# Mutating a nanobody against a PPOX class enzyme

An arginine projects from a helix of the target, a PPOX class probable FMN-dependent enzyme from Thermomonosporaceae, with small alanines around it. A designed nanobody is modelled against this patch.

Target sequence: MAGESLSDYEHDAVDSVERLREVYGEPNRLVIDKVADRLDATTARFVAASSLVIVGSQGADGRLDVSPRGGPPGFVRVLGERLLAMPDAKGNRRLDTLRNVAETGRVGMLFLVPGRPDTIRVNGRALISMRPELLERMPTEGGRPNAVLLVEPREVFMHCPRALNFSGAWKPEEWLAPGAAPSGGEMLAARMAELGRDLTAAHAEP

Starting nanobody: QVQLVESGGGLVQAGGSLRLSCAASGSLSNVIGLGWYRQAPGKQRELVAAIFLEGFIMYADSVKGRFTLSRDNAKNTVYLQMNSLKPEDTAVYYCNVATRREYWGQGTQVTVSS

Folding the sequences together gives this model.
């Protein structure tokens, strides 16, 4: 049986910023002023230490995508205070992020340093480059990338560490027992069974 | 393992110049950050200048235009040229290299008299 749906809540949904401000008030000056339009030396140093980035993008039709990107620390390269480069690792050819950026030129990035509760948000404009000399400068562990995502930061600011602290994301003693959550393989198998398909290794892509 | 040796500190009059050196021994592979910090008495250590993997250099706003960071790969040495020094620049200056570990030099004192 289906549970609740979003439509059950639409008739009294909050639909204005004014109503939100009645409950939350106005942000203080520090919250506003922490947002920069470029990297500074400390935020650039944080980006250079990051091995995990969450990337959000939006296509021309308004559809959203969010996906993780990982590599050794500094896999997102700092080329200037207003320029970052993330070489595209080979994947399953789905290309959701690259397609969205090609259509809209917009990206949001959340930089994580495993073991640190701090994060930095970088939102900005982006483009995809396949310029040969750029690809040669940006080797990945899988070799020469097929493309590089270039990002011009427009908003740069640190996030409060609250979510990572509350979640225990970097505290192994607080993690659920192995098997408390299904594996990716289990979830894929269940989806294929719903579609009436057999799952075989020959059809899987890395 | 990386060892860092700073030199070039000293006493200088306001408006003067100093050049700090940081000689590195050992491998500098997988460096995510290389640069200089400083700490004045009773204050937090602050980043002064850093060089990134692609060779881009960034400076703290308080030193932009006065300090220049450079690197001599043949000598495995990083330099901080400090011009137009002010009393506010008085601090112990530390060389820092970050990889999966952090390496610090012992520090070199810079004192700028008025």

Nothing here is measured in a laboratory: every structure and outcome is computed. Numbering runs sequentially along each chain, without an antibody scheme. Each variant carries one binder mutation and is compared with the incumbent, the best design so far.

## F52W

Problem: Categorise the predicted effect of F52W: affinity-enhancing, affinity-reducing or affinity-neutral.

Solution: Strongly affinity-reducing, as modelled. In CDR2, F52 rests against target A44, R45, A48 and V78. The variant cannot be placed reliably, perhaps because tryptophan is too large for this space.

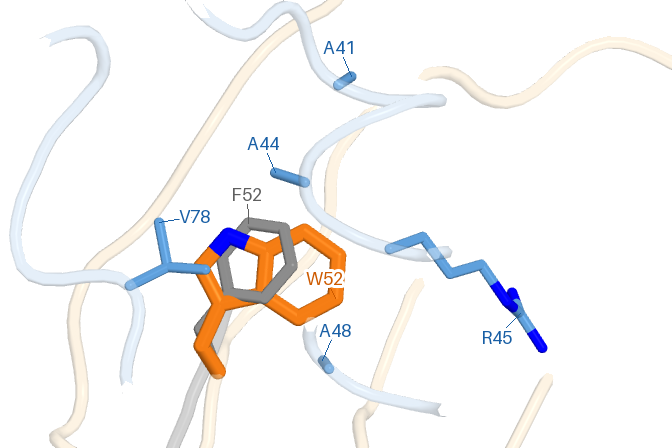
F52W, with the old side chain gray, the new one orange, and target residues including R45, A48 and V78 blue. Here and below, any dashes link polar atoms that lie close in one sampled model; the discussion ignores those that don't recur across predictions.

## I32L

Problem: Is the I32L variant predicted to bind less or more avidly than the incumbent?

Solution: Less avidly, by prediction. I32 in CDR1 touches target A49 and P73, whereas leucine yields no dependable complex. Its different branching may fit poorly here.

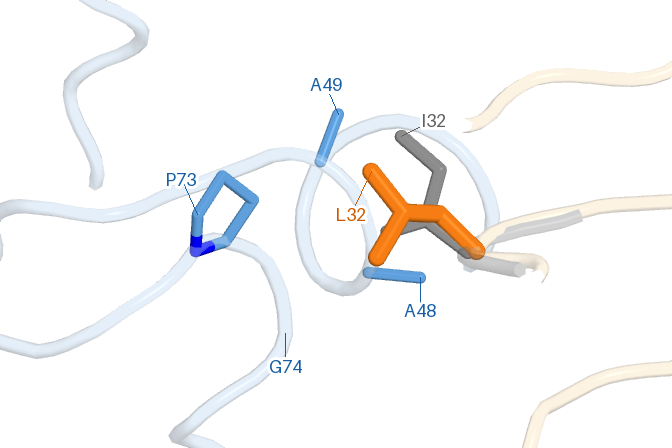
I32L beside target A48, A49, P73 and G74.

## G33L

Problem: Does G33L disrupt the modelled association with the target?

Solution: No, predicted association is essentially unaffected. This CDR1 glycine only grazes target R45, while leucine lies against it. Binder E102 gains a salt bridge to that arginine, but binder I32 and L47 lose target P73 and T42, respectively. Gains and losses may cancel, and the mutation is not kept.

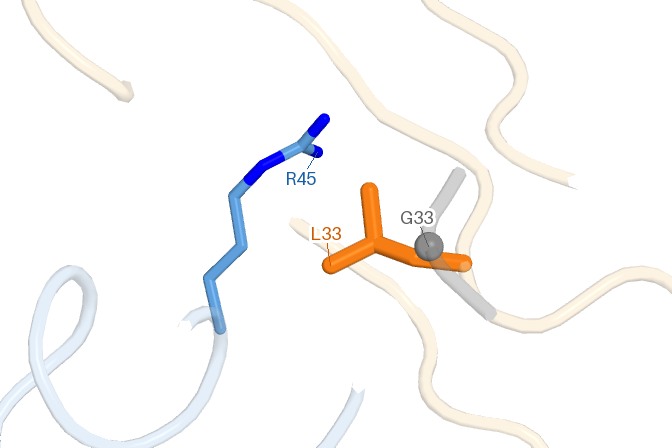
G33L beside target R45.

## E54I

Problem: Is E54I expected to enhance affinity, reduce it or leave it unchanged?

Solution: Expected affinity falls sharply. E54 in CDR2 forms salt bridges with target R77 and R137 and touches L79. Isoleucine cannot pair with those charges, which may explain why no credible binding mode emerges.

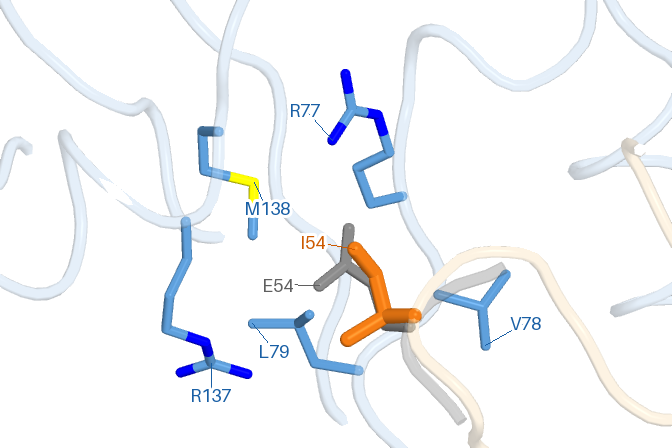
E54I near target R77, L79 and R137.

## F52I

Problem: Would you expect the F52I variant to bind less or more avidly?

Solution: It is predicted to bind less avidly. Its placement is uncertain, but isoleucine probably cannot cover target A44, R45, A48 and V78 as the flat ring does.

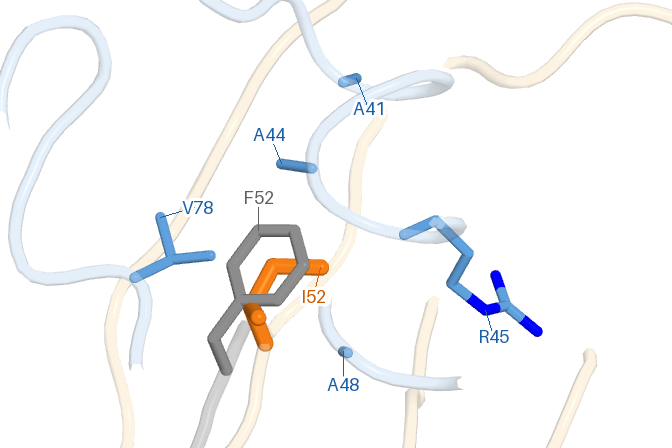
F52I among target A44, R45, A48 and V78.

## M58N

Problem: Does M58N disrupt the computed association?

Solution: Yes, computed association is severely disrupted. M58 in CDR2 lies along target L39, D40, A41 and E81. The variant has no trustworthy docked arrangement; short, polar asparagine plausibly fails to replace methionine's flexible packing.

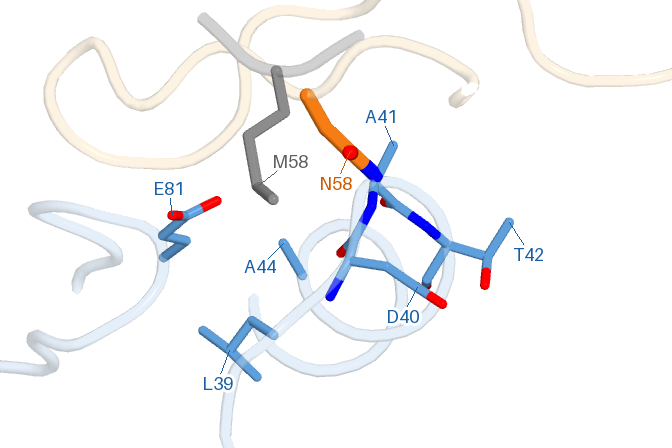
M58N, laid onto the earlier design's pose, near target L39, D40, A41 and E81.

## F56V

Problem: Classify F56V by predicted affinity: enhancing, reducing or neutral.

Solution: Affinity-enhancing, in the prediction. Valine keeps this CDR2 position's contacts with target L79 and G80. Binder M58 now reaches target A44, and binder E102 forms a salt bridge with target R45. A smaller side chain may let the surfaces settle together. The F56V variant becomes the incumbent.

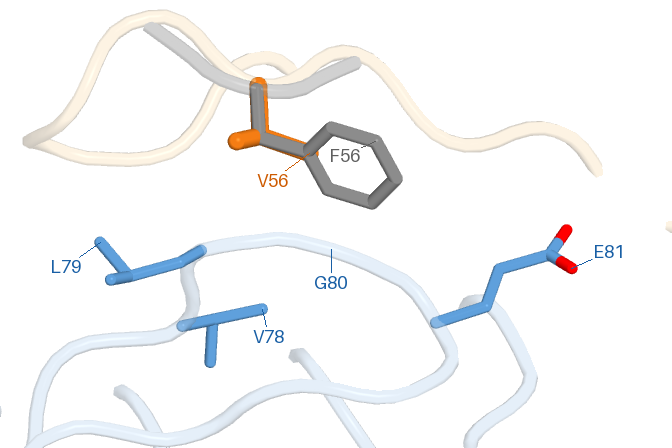
F56V beside target V78, L79, G80 and E81.

## A98L

Problem: Does the A98L variant bind less or more avidly in the prediction?

Solution: Far more avidly, as modelled. A98 in CDR3 scarcely reaches target R45, while leucine presses against both R45 and A49, although binder I32 loses its contact with the latter. Leucine probably fills a gap beside the arginine's hydrocarbon stem. A98L is carried forward with F56V.

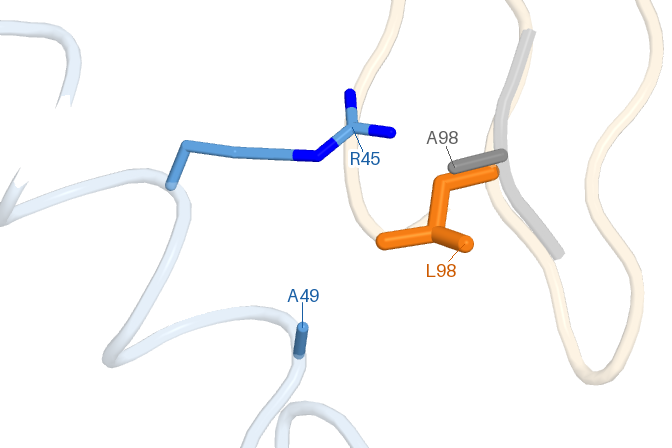
A98L beside target R45 and A49.

## I32A

Problem: Is I32A expected to disrupt association?

Solution: No, predicted association is promoted. The incumbent's I32 touches target A48 and P73. Alanine retains P73, and binder F52 regains a contact with target V78. Less bulk here may ease the neighbouring packing. The incumbent is now F56V+A98L+I32A.

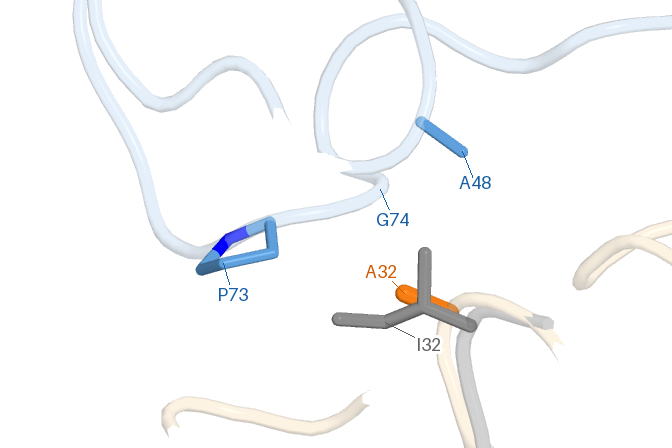
I32A near target A48, P73 and G74.

## L98Y

Problem: Categorise L98Y as modelled: affinity-enhancing, affinity-reducing or affinity-neutral.

Solution: Strongly affinity-reducing, by prediction. The incumbent's L98 contacts target R45, A48 and A49, while tyrosine lies against A49 and P73. Salt bridges from binder K64 to target E81 and binder E102 to target R45 disappear. The ring seems unable to occupy leucine's niche.

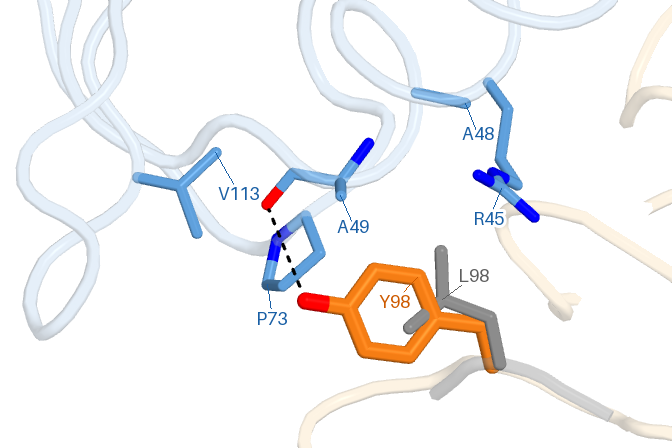
L98Y among target R45, A48, A49 and P73.

## L98W

Problem: Can you tell whether the L98W variant is modelled to bind less or more avidly?

Solution: Modelled binding is much less avid. Tryptophan keeps target R45 but loses A48 and A49. Binder R100 gains contact with target P73 and gives up its salt bridge to target E141. Again, an aromatic ring appears too bulky.

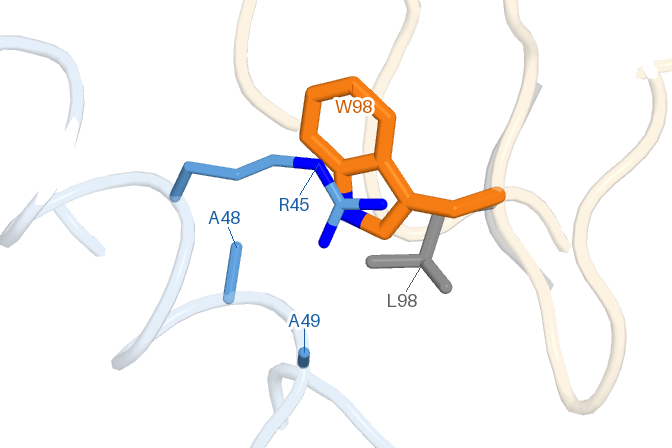
L98W beside target R45, A48 and A49.

## E54D

Problem: Does E54D disrupt the predicted association?

Solution: No, it is predicted to stay about the same. Aspartate preserves the salt bridges to target R77 and R137 and the local packing, though binder M58 loses target L39. Charge seems to matter more than length. The incumbent keeps E54.

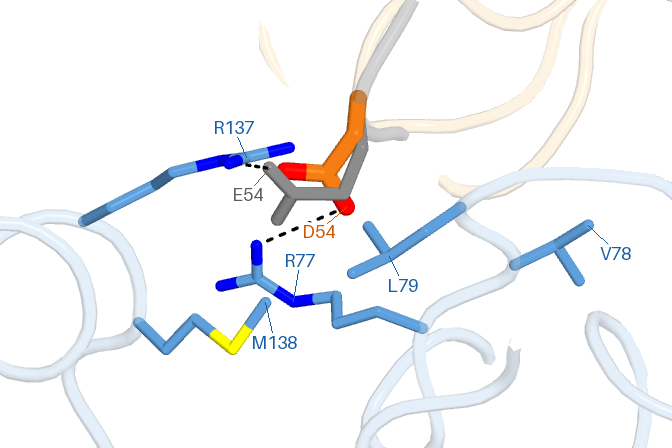
E54D near target R77, L79 and R137.

## F52I on F56V+A98L+I32A

Problem: In this background, is F52I computed to be affinity-enhancing, affinity-reducing or affinity-neutral?

Solution: Computed affinity is greatly reduced. Isoleucine holds target A48 and V78 but loses A44 and R45, supporting the idea that phenylalanine's ring is needed to span the patch.

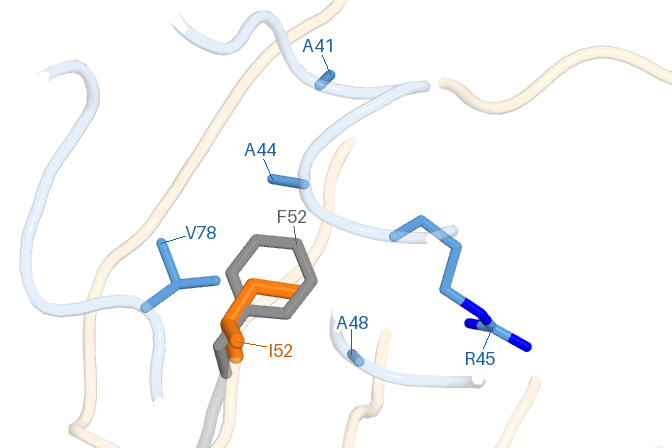
F52I with target A41, A44, R45, A48 and V78.

## T99N

Problem: Should the T99N variant be expected to bind less or more avidly?

Solution: About equally avidly, by prediction. Threonine and asparagine both merely brush target P73, so this CDR3 position probably contributes little. T99 stays.

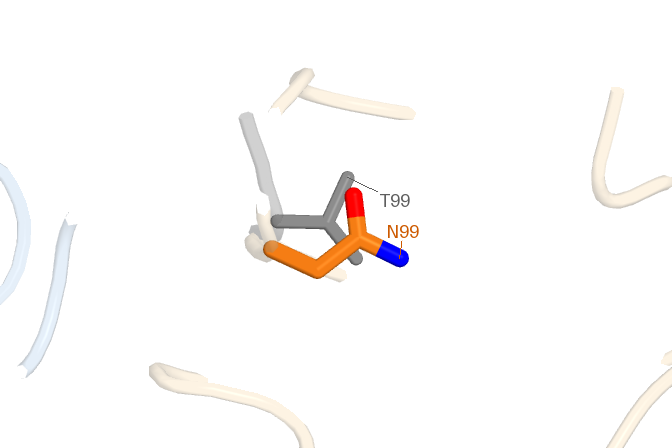
T99N, with no target residue close enough to be drawn.

## A32D

Problem: Does A32D disrupt association in the modelled complex?

Solution: Yes, modelled association is badly disrupted. Alanine sits against target P73, whereas aspartate only skims A48, P73 and G74. A carboxylate is probably costly beside these uncharged residues, which offer it no salt bridge.

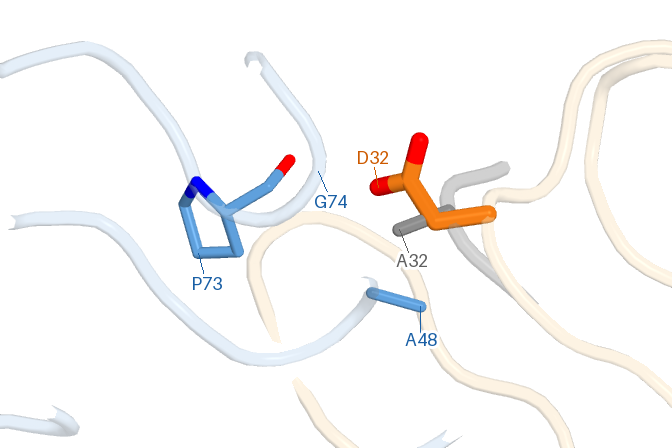
A32D near target A48, P73 and G74.

## E54Y

Problem: Categorise the expected effect of E54Y on affinity: enhancing, reducing or neutral.

Solution: Affinity-reducing, as predicted. Tyrosine touches target R77, L79, R137 and M138, and hydrogen-bonds to R77 and the backbone of R137. However, the glutamate's salt bridges vanish, as does the one between binder K64 and target E81. The new contacts apparently compensate only in part.

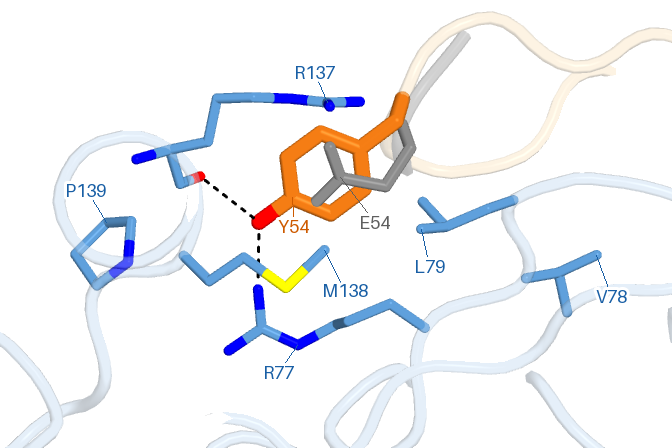
E54Y among target R77, L79, R137 and M138.

## What this target wants from a binder

The best design overall is I32A+F56V+A98L, with a confidently modelled interface and far better predicted binding than the start.

Final nanobody: QVQLVESGGGLVQAGGSLRLSCAASGSLSNVAGLGWYRQAPGKQRELVAAIFLEGVIMYADSVKGRFTLSRDNAKNTVYLQMNSLKPEDTAVYYCNVLTRREYWGQGTQVTVSS

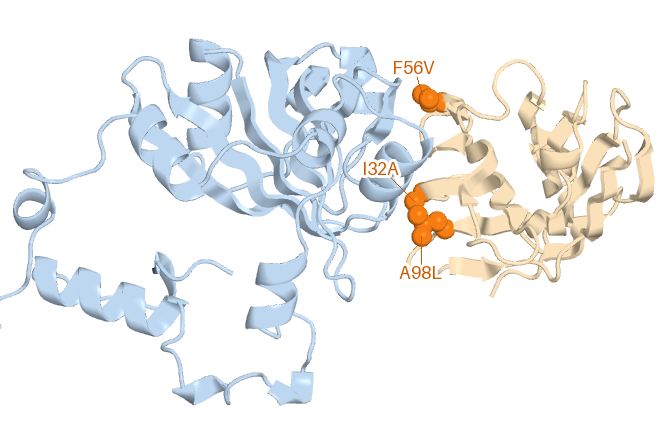
The final complex, with the target pale blue, the binder pale orange and the side chains from I32A+F56V+A98L as orange spheres.

The predictions favor surrounding target R45. Binder F52 and L98 pack against it and the nearby alanines, Y37 and N96 hydrogen-bond to it, and E102 supplies a salt bridge, although these polar partners are untested by mutation. Shape appears decisive: phenylalanine is preferred to tryptophan or isoleucine at binder position 52, and leucine to alanine, tyrosine or tryptophan at 98.

Around this core, the predictions favor an acid of either length at binder position 54, facing target R77 and R137. They also favor modest nonpolar side chains: alanine at 32 against target P73, valine at 56 against target L79 and G80, and the longer methionine at 58 near target A41. They argue against removing the charge at 54, putting bulk or an acid at 32, or placing asparagine at 58. Extra contacts alone do not ensure better predicted binding.